The target is a universal stress protein from Ferrimicrobium sp.

Target sequence: MRQGNKIGDPNMETSSFDKNGVVLVGYDGSEYAQEALDYAAQEAKLRGASVAIAIAWEIGGYDFGVTAGTLKTLSHAAEAILETGAAFMRDKYPDVAFQTHLLEGEPAYALIELAKEADMVVVGARGRGGFSALLLGSVSDQLIHHAEVPVLVVRH

Starting design, the binder: NREREKLLKKYKELIKRLRKLREKESELVERLRKILKQNGPDDKEYVKLLRELTKELKEVLKEAKKVKKKIMKIFRKIIKEERRR

Predicted starting complex, target first:
Amino acid sequence: MRQGNKIGDPNMETSSFDKNGVVLVGYDGSEYAQEALDYAAQEAKLRGASVAIAIAWEIGGYDFGVTAGTLKTLSHAAEAILETGAAFMRDKYPDVAFQTHLLEGEPAYALIELAKEADMVVVGARGRGGFSALLLGSVSDQLIHHAEVPVLVVRH
Amino acid sequence: NREREKLLKKYKELIKRLRKLREKESELVERLRKILKQNGPDDKEYVKLLRELTKELKEVLKEAKKVKKKIMKIFRKIIKEERRR
């Protein structure tokens, strides 16, 4: 990945990589993102495709005095959140291949770029605890306007 | 002299605020590290806490950036006042 995705070894022992197609899902661990992931997994199963689970976080824009330890901890938290999505896939959809992606940058932009390599992108309509006031009009709106693949917005 | 003292007072206040933000950062980092070591990914409360602490830490870091910008701006004004003397 040109975006510096460092999330590593996806657990793919139950997957098949001779499939053609990827359903991308934006995932932040919220209930809305869990529903989006569930829907993405169902869609991937029907298509014989795999699921790409992605979370975006910004590494840049923090000032001096931010330690390498702080940035590492933020990265580990994002990876832990992604792992909850991976655990969900292994438990409920053991026959669907998946990968996890830790993306660097602004969430909408990062998802739009990765979506170019996918057949579609799935996102929740709102994040309850995160950017709820912005999420409805920010990430999903930017995806609808700028993504080059079908966008599915999962409502609660 | 009055302007210089006013600028120095504000500079010191901003430095103190930045120090408090760094203390909060350290507290949040330690809480996150403890949670991550517990390895309890099956609990919805675990994920919720990770999301909440991560959000709070990001907000602290963003505020610290804003405070640093103000400090640099005041520092430049202090330098200009020193040159006028």
């Amino acid at each position: 990945m040109r975006q510096g995705n460092k999330i590593g070894d996806p657990n793919m022992e139950t997957s098949s990589f001779d499939k053609n197609g990827v359903v991308l899902v934006g995932y932040d661990g919220s209930e809305y993102a869990q529903e989006a992931l569930d829907y993405a997994a169902q869609e991937a199963k029907l298509r014989g495709a795999s699921v790409a689970i992605a979370i975006a976080w910004e590494i840049g824009g923090y000032d001096f005095g931010v330690t390498a330890g702080t940035l590492k901890t933020l990265s580990h938290a994002a990876e832990a959140i992604l792992e909850t999505g991976a655990a969900f896939m292994r438990d409920k959809y053991p026959d669907v291949a998946f990968q996890t992606h830790l993306l660097e940058g602004e969430p909408a932009y990062a998802l739009i770029e990765l979506a170019k390599e996918a057949d579609m992108v799935v996102v929740g309509a709102r994040g309850r605890g995160g950017f709820s006031a912005l999420l409805l009009g920010s990430v999903s709106d930017q995806l609808i306007h700028h993504a080059e693949v079908p966008v599915l917005v999962v409502r609660h | 002299n009055r302007e210089r003292e006013k600028l120095l007072k504000k500079y010191k206040e901003l430095i103190k605020r930045l120090r408090k933000l760094r203390e909060k950062e350290s507290e949040l980092v330690e809480r996150l590290r403890k949670i991550l070591k517990q390895n309890g990914p099956d609990d919805k409360e675990y994920v919720k806490l990770l999301r909440e602490l991560t959000k709070e830490l990001k907000e602290v870091l963003k505020e610290a950036k804003k405070v640093k910008k103000k400090i640099m701006k005041i520092f430049r004004k202090i330098i200009k006042e020193e040159r006028r003397r």

Every structure here is modelled, and every change in binding is judged from a structure prediction, not measured in a laboratory.

### Trial 1: Leu32Ser + Lys68Tyr

The first incumbent, meaning the best design so far, is the starting design. In its first helix, Leu32 packs against the target's Thr73. In its second helix, Lys68 only grazes the target's Asp63 and Phe64. The variant puts a small polar serine at 32 and an aromatic tyrosine at 68. How does it compare with the incumbent?

Result: The variant is a much poorer predicted binder, and the starting design remains the incumbent. The model finds no reliable placement for either new side chain. Losing leucine's nonpolar bulk beside Thr73 may contribute, but the two replacements are not separated, so neither can be blamed alone.

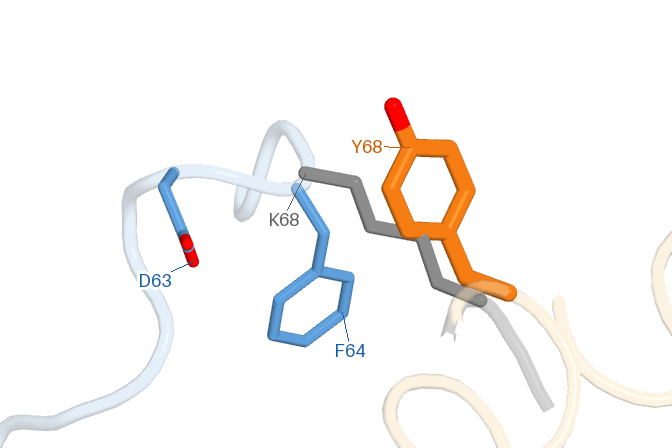
Close-up of Lys68Tyr near the target's Asp63 and Phe64, with the old side chain gray, the new one orange and the target's residues blue. Throughout, dashed lines are the polar contacts of just the one model drawn; the text goes by what most predictions agree on, which may be fewer bonds.

### Trial 2: Arg22Thr + Leu57Phe + Lys58Asn

Arg22, in the first helix, lies at the edge of contact with the target's Asp63 and Gly65. In the second helix, Leu57 packs on the target's Thr70 and Leu74, and its neighbor Lys58 also rests on Leu74. The variant shortens and neutralizes 22, makes 57 aromatic and gives 58 a short polar side chain. What happens to predicted binding?

Result: The variant is predicted to diminish binding severely, so the incumbent stays. None of the three new side chains has a dependable position in the model. One possible reason is that phenylalanine's different size and shape does not suit the place leucine fills, but the trial cannot say which replacement does the harm.

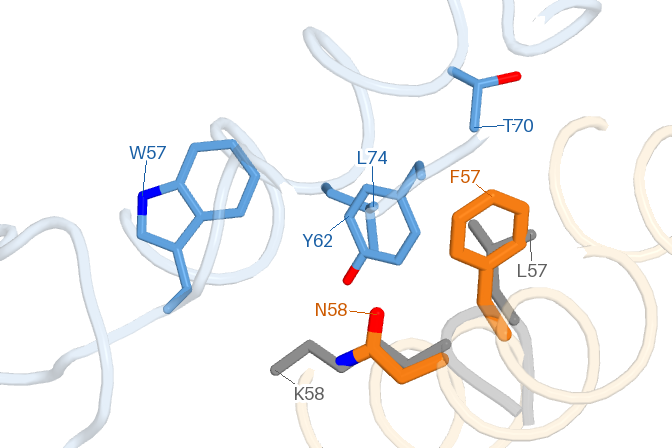
Close-up of Leu57Phe and Lys58Asn, laid onto the earlier design's pose, with the target's Trp57, Tyr62, Thr70 and Leu74.

### Trial 3: Tyr46Leu + Leu61Ala

Both residues are in the second helix. Tyr46 makes slight contact with the target's Ala80, while Leu61 packs on the target's Tyr62, Val66 and Thr70. The variant swaps the tyrosine for leucine and cuts Leu61 back to alanine. Does the interface tolerate this?

Result: The modelled interface deteriorates sharply, and the incumbent is unchanged. Neither new residue can be placed with assurance. Alanine is much smaller than leucine and would probably leave the surface around Tyr62, Val66 and Thr70 less well covered, though Tyr46Leu may share the blame.

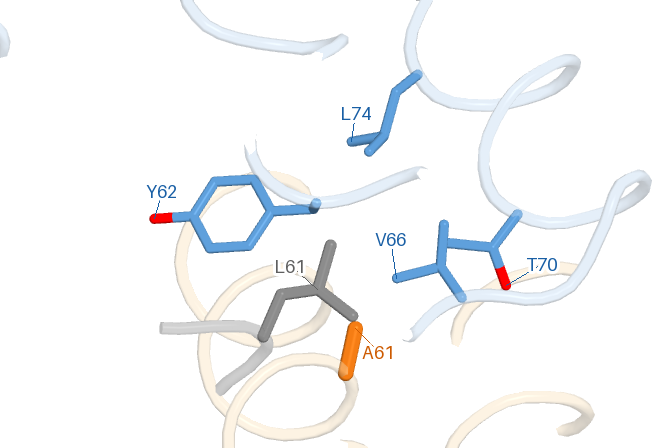
Close-up of Leu61Ala, with the target's Tyr62, Val66, Thr70 and Leu74.

### Trial 4: Lys58Gln

Lys58 of the incumbent packs on the target's Leu74. This variant changes nothing else, replacing the positive charge with glutamine's neutral, polar side chain. Which of the two does this spot prefer?

Result: The variant ranks higher on predicted binding and becomes the new incumbent. The binder's Gln58 now forms a hydrogen bond to the backbone of the target's Glu58. That new polar contact is a likely reason for the gain, which here belongs to a single replacement.

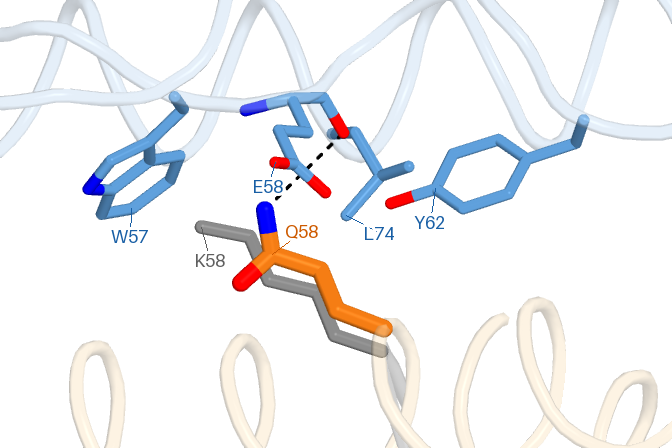
Close-up of Lys58Gln, with the target's Trp57, Glu58, Tyr62 and Leu74.

### Trial 5: Glu23Val

Glu23 lies in the first helix and has no lasting contact with the target. The variant replaces this acidic residue with nonpolar valine. What does a change here do to predicted binding?

Result: Predicted binding is essentially level with the incumbent, which is kept. Val23 makes no lasting contact either. The position probably lies too far from the target for its side chain to matter much.

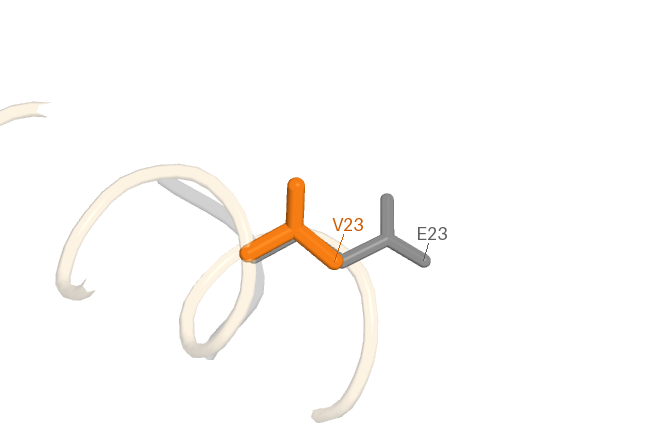
Close-up of Glu23Val, with no target residue close enough to be drawn.

### Trial 6: Asn39Phe

Asn39 sits in the loop between the two helices and has no steady partner on the target. The variant places a large aromatic side chain there. Does the added bulk change the prediction?

Result: The variant and the incumbent are predicted to bind about equally well, so the replacement is not carried forward. Yet Phe39 does reach the target, packing on Ala80 and Thr84, and the binder's Pro41 gains contact with Ala87. The contacts do not explain why this extra packing brings no predicted gain.

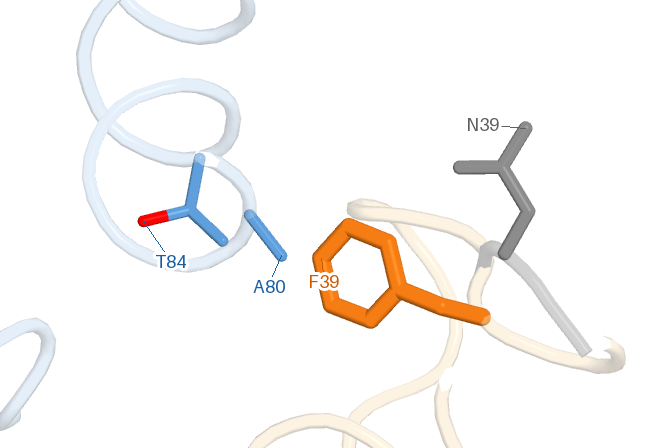
Close-up of Asn39Phe, with the target's Ala80 and Thr84.

### Trial 7: Glu25Gln + Arg51Met + Ala64Met

Glu25, in the first helix, hydrogen-bonds to the target's Thr70 and packs on it. Arg51, in the second, forms a salt bridge with the target's Asp28, hydrogen-bonds to that residue's backbone, and packs on Asp28, Gly29 and Ser30. Ala64, further along the second helix, just meets Asp63. The variant removes both charges and enlarges 64. Is that a good exchange?

Result: The variant is expected to be a weaker binder, and the incumbent holds. Gln25 keeps the contacts with Thr70. Met51 still packs on Gly29 and Ser30 but loses the salt bridge and hydrogen bond to Asp28, while Met64 gains packing on Gly65. Elsewhere, Arg22 loses its salt bridge with Asp63. The lost charge pairing at Asp28 is a plausible cause, though not an isolated one.

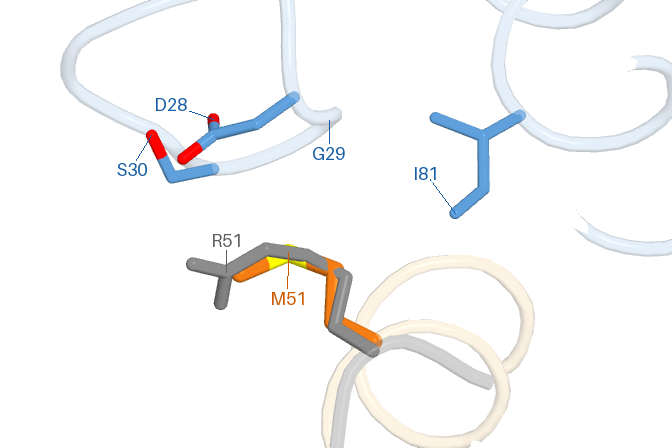
Close-up of Arg51Met, with the target's Asp28, Gly29, Ser30 and Ile81.

### Trial 8: Pro41Ala + Leu61Ile

Pro41, in the loop, packs on the target's Thr84. Leu61 covers the target's Tyr62, Val66 and Thr70. The variant shrinks the proline to alanine and exchanges leucine for isoleucine, which has the same number of atoms but a different shape. Does shape matter here?

Result: The variant ranks lower on predicted binding, leaving the incumbent in place. Ala41 scarcely reaches Thr84, and Ile61 keeps Tyr62 but loses Val66 and Thr70. Arg22's salt bridge with Asp63 also disappears. Poorer nonpolar coverage probably contributes, but the shares of the two replacements are unknown.

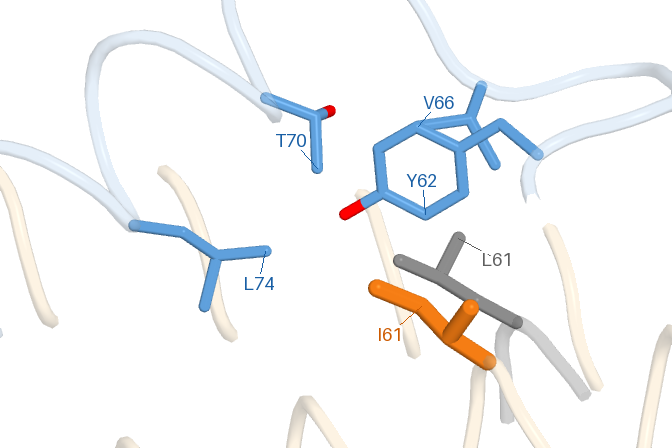
Close-up of Leu61Ile, with the target's Tyr62, Val66, Thr70 and Leu74.

### Trial 9: Leu50Arg

Leu50, in the second helix, packs on the target's Ile81. The variant makes one replacement, a long, positively charged arginine. Can a charged residue take leucine's place?

Result: Predicted binding falls steeply, and the incumbent stays. The model offers no trustworthy position for Arg50. A charge facing nonpolar Ile81 is the likely problem, and with only one replacement made, the loss can be assigned to this position.

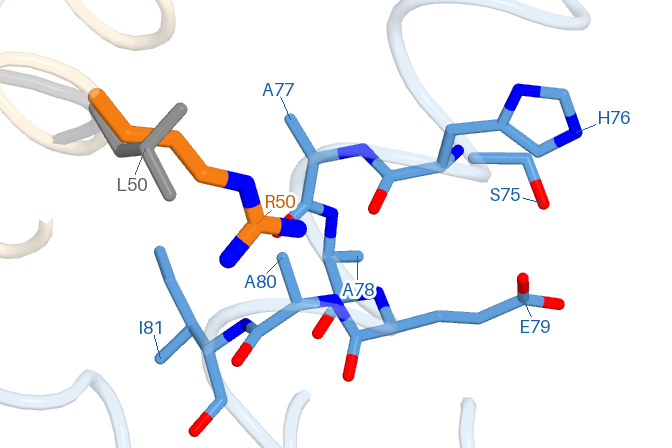
Close-up of Leu50Arg, laid onto the earlier design's pose, with target residues Ser75 to Ile81.

### Trial 10: Asn39Phe + Thr54Val

The loop replacement Asn39Phe returns, this time with a partner. Thr54, in the second helix, packs on the target's Trp57, and valine is similar in size but lacks threonine's hydroxyl group. How does the pair compare with the incumbent, which still has Asn39 and Thr54?

Result: The variant is a better predicted binder and becomes the incumbent. Phe39 packs on Ala80 and Thr84 as before, Val54 remains against Trp57, and Pro41 adds contact with Glu83. Because Asn39Phe alone makes no clear difference, Val54 probably helps, at least alongside Phe39. A fully nonpolar side chain may suit aromatic Trp57 better.

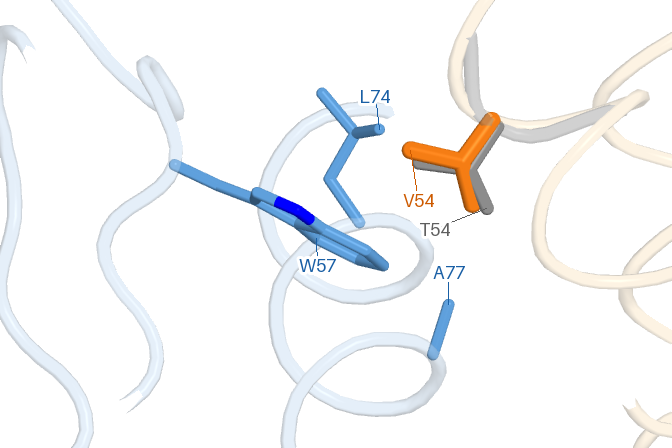
Close-up of Thr54Val, with the target's Trp57, Leu74 and Ala77.

### Trial 11: Leu50Asp + Val54Thr + Lys62Gln

In the incumbent, Leu50 packs on the target's Ala77 and Ile81, Val54 packs on Trp57, and Lys62 lightly touches Glu58 and Tyr62. All three are in the second helix. The variant puts an acid at 50, restores threonine at 54 and neutralizes 62. What is the combined effect?

Result: The variant is expected to be a far weaker binder, and the incumbent is retained. The model cannot position any of the three new side chains convincingly. Aspartate's charge among nonpolar Ala77 and Ile81 is a likely contributor, in keeping with the arginine result at 50, but the other two replacements are not ruled out.

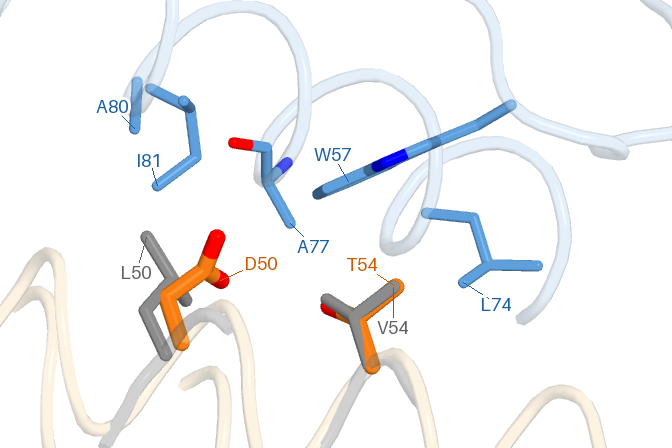
Close-up of Leu50Asp and Val54Thr, laid onto the earlier design's pose, with the target's Trp57, Leu74, Ala77, Ala80 and Ile81.

### Trial 12: Leu36Asn + Pro41Leu + Val47Ala

Leu36, late in the first helix, packs on the target's His76 and Ala77. Pro41, in the loop, touches Glu83, Thr84 and Ala87. Val47, early in the second helix, packs on Thr84. The variant makes 36 polar, 41 larger and more flexible, and 47 smaller. Does this end of the binder keep its hold?

Result: The modelled interface deteriorates greatly, so the incumbent remains. Asn36 and Leu41 have no lasting target contact, whereas Ala47 still packs on Thr84 and also on Gly29. Losing nonpolar contact at 36 and 41 is the likelier source of trouble, although the three replacements are not tested apart.

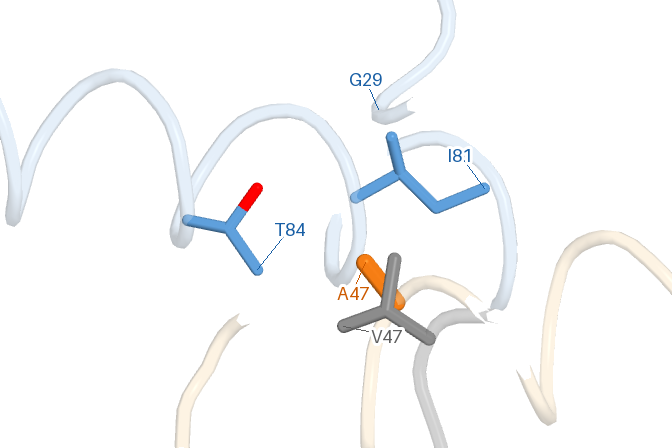
Close-up of Val47Ala, with the target's Gly29, Ile81 and Thr84.

### Trial 13: Leu61Val

Leu61 is still leucine in the incumbent, packing on the target's Tyr62, Val66 and Thr70. Here valine, nonpolar but one carbon shorter, replaces it with no other change. Is nonpolar character enough?

Result: The variant is predicted to diminish binding, and Leu61 stays in the incumbent. Val61 packs only on Val66. Arg22's salt bridge with Asp63 and Lys65's hydrogen bond to the backbone of Gly61 are also lost. Valine is probably too small to cover what leucine covers.

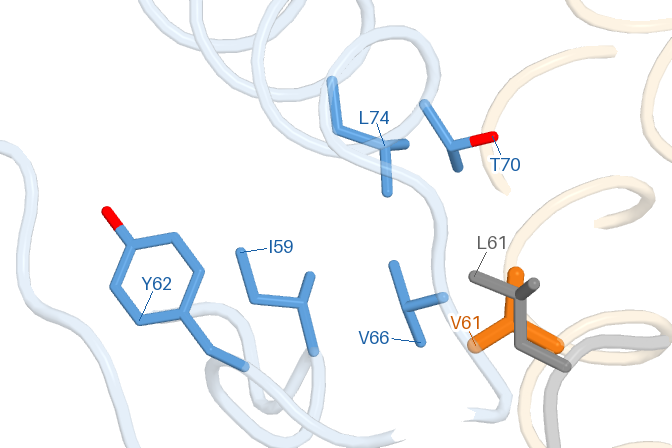
Close-up of Leu61Val, with the target's Ile59, Tyr62, Val66, Thr70 and Leu74.

### Trial 14: Lys55Ala

Lys55, in the second helix, brushes the target's Arg128. The variant trims it to alanine, removing the charge and most of the side chain. How much does predicted binding depend on it?

Result: No clear difference from the incumbent is predicted, so the replacement is not adopted. Ala55 has no steady contact, and Leu50 no longer packs on Ala77. Lysine and Arg128 are both positively charged, so little attraction is likely to be lost.

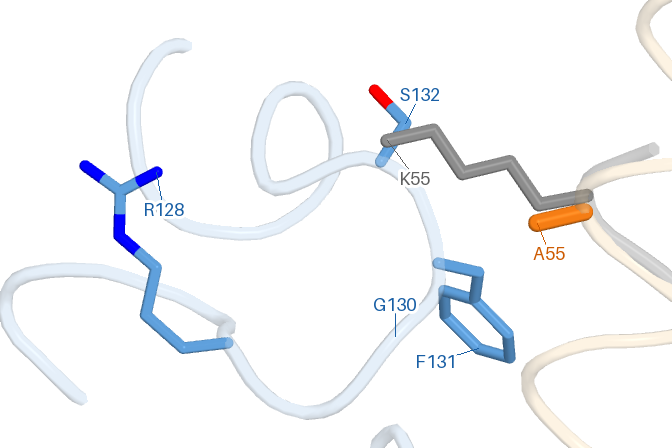
Close-up of Lys55Ala, with the target's Arg128, Gly130, Phe131 and Ser132.

### Trial 15: Leu8Met + Gln58Leu + Lys69Arg

Leu8, near the start of the first helix, has no steady target contact, and neither does Lys69, late in the second. Gln58 holds its hydrogen bond to the backbone of the target's Glu58. The variant gives up that bond for a nonpolar leucine, while 8 and 69 receive residues similar to the old ones. Does the trade pay?

Result: The variant is predicted to boost binding and replaces the incumbent. Leu58 packs on Trp57 and Leu74, Arg69 packs on Phe64, and Met8 still touches nothing. Arg22 exchanges its salt bridge with Asp63 for a hydrogen bond to the backbone of Phe64. Added nonpolar packing by Leu58 is a reasonable explanation, but the credit cannot be divided with certainty.

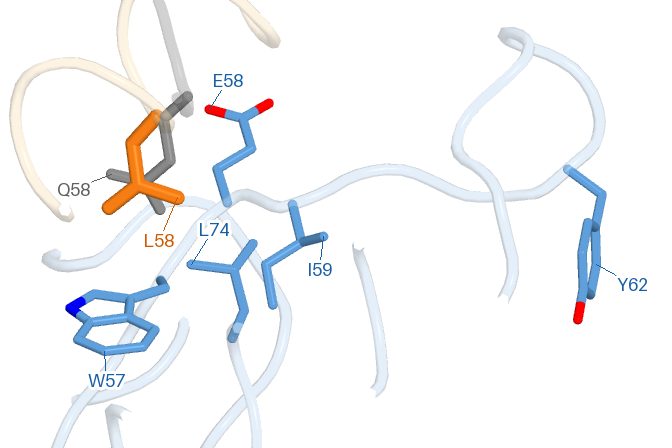
Close-up of Gln58Leu, with the target's Trp57, Glu58, Ile59, Tyr62 and Leu74.

### The overall best

The variant from Trial 15 is the best design overall, and it is a far better predicted binder than the starting design. It carries Leu8Met, Asn39Phe, Thr54Val, Lys58Leu and Lys69Arg.

Final design: NREREKLMKKYKELIKRLRKLREKESELVERLRKILKQFGPDDKEYVKLLRELVKELLEVLKEAKKVKRKIMKIFRKIIKEERRR

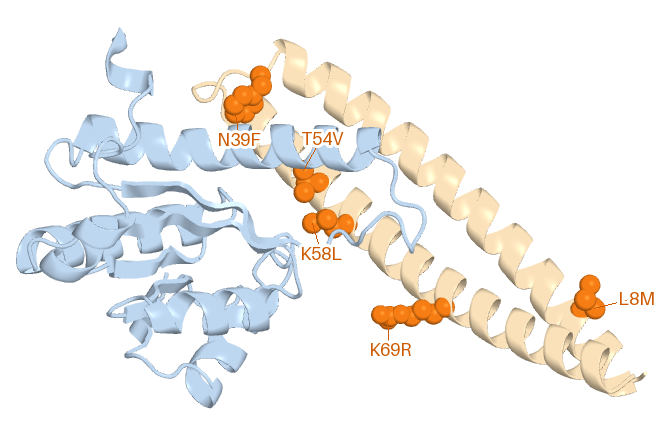
The whole final complex, with the target pale blue, the binder pale orange and the side chains that differ from the start shown as orange spheres.

### What this target wants from a binder

The predictions favor two helices that lay a nonpolar strip along the target. Position 50 gives the firmest lesson: keep leucine against Ile81, since arginine alone is very damaging and aspartate fails in company. Position 61 also favors leucine, as valine alone is worse and both alanine and isoleucine appear in losing variants.

Near Trp57 and Leu74, nonpolar side chains at 54 and 58 look favorable. At 58, glutamine improves on lysine, and leucine then appears in a better variant still, though with two other replacements. Leucines at 32, 36 and 57 are best kept, with less certainty, because each was changed only in combination. Phe39 adds contact but no clear benefit by itself.

Polar side chains belong where they have partners: Arg51 with Asp28, Glu25 with Thr70, and Arg22 near Asp63 and Phe64. Replacements at 23 and 55 make little predicted difference. The things to avoid are charge at 50, a smaller residue at 61 and, more tentatively, the loss of Arg51's charge.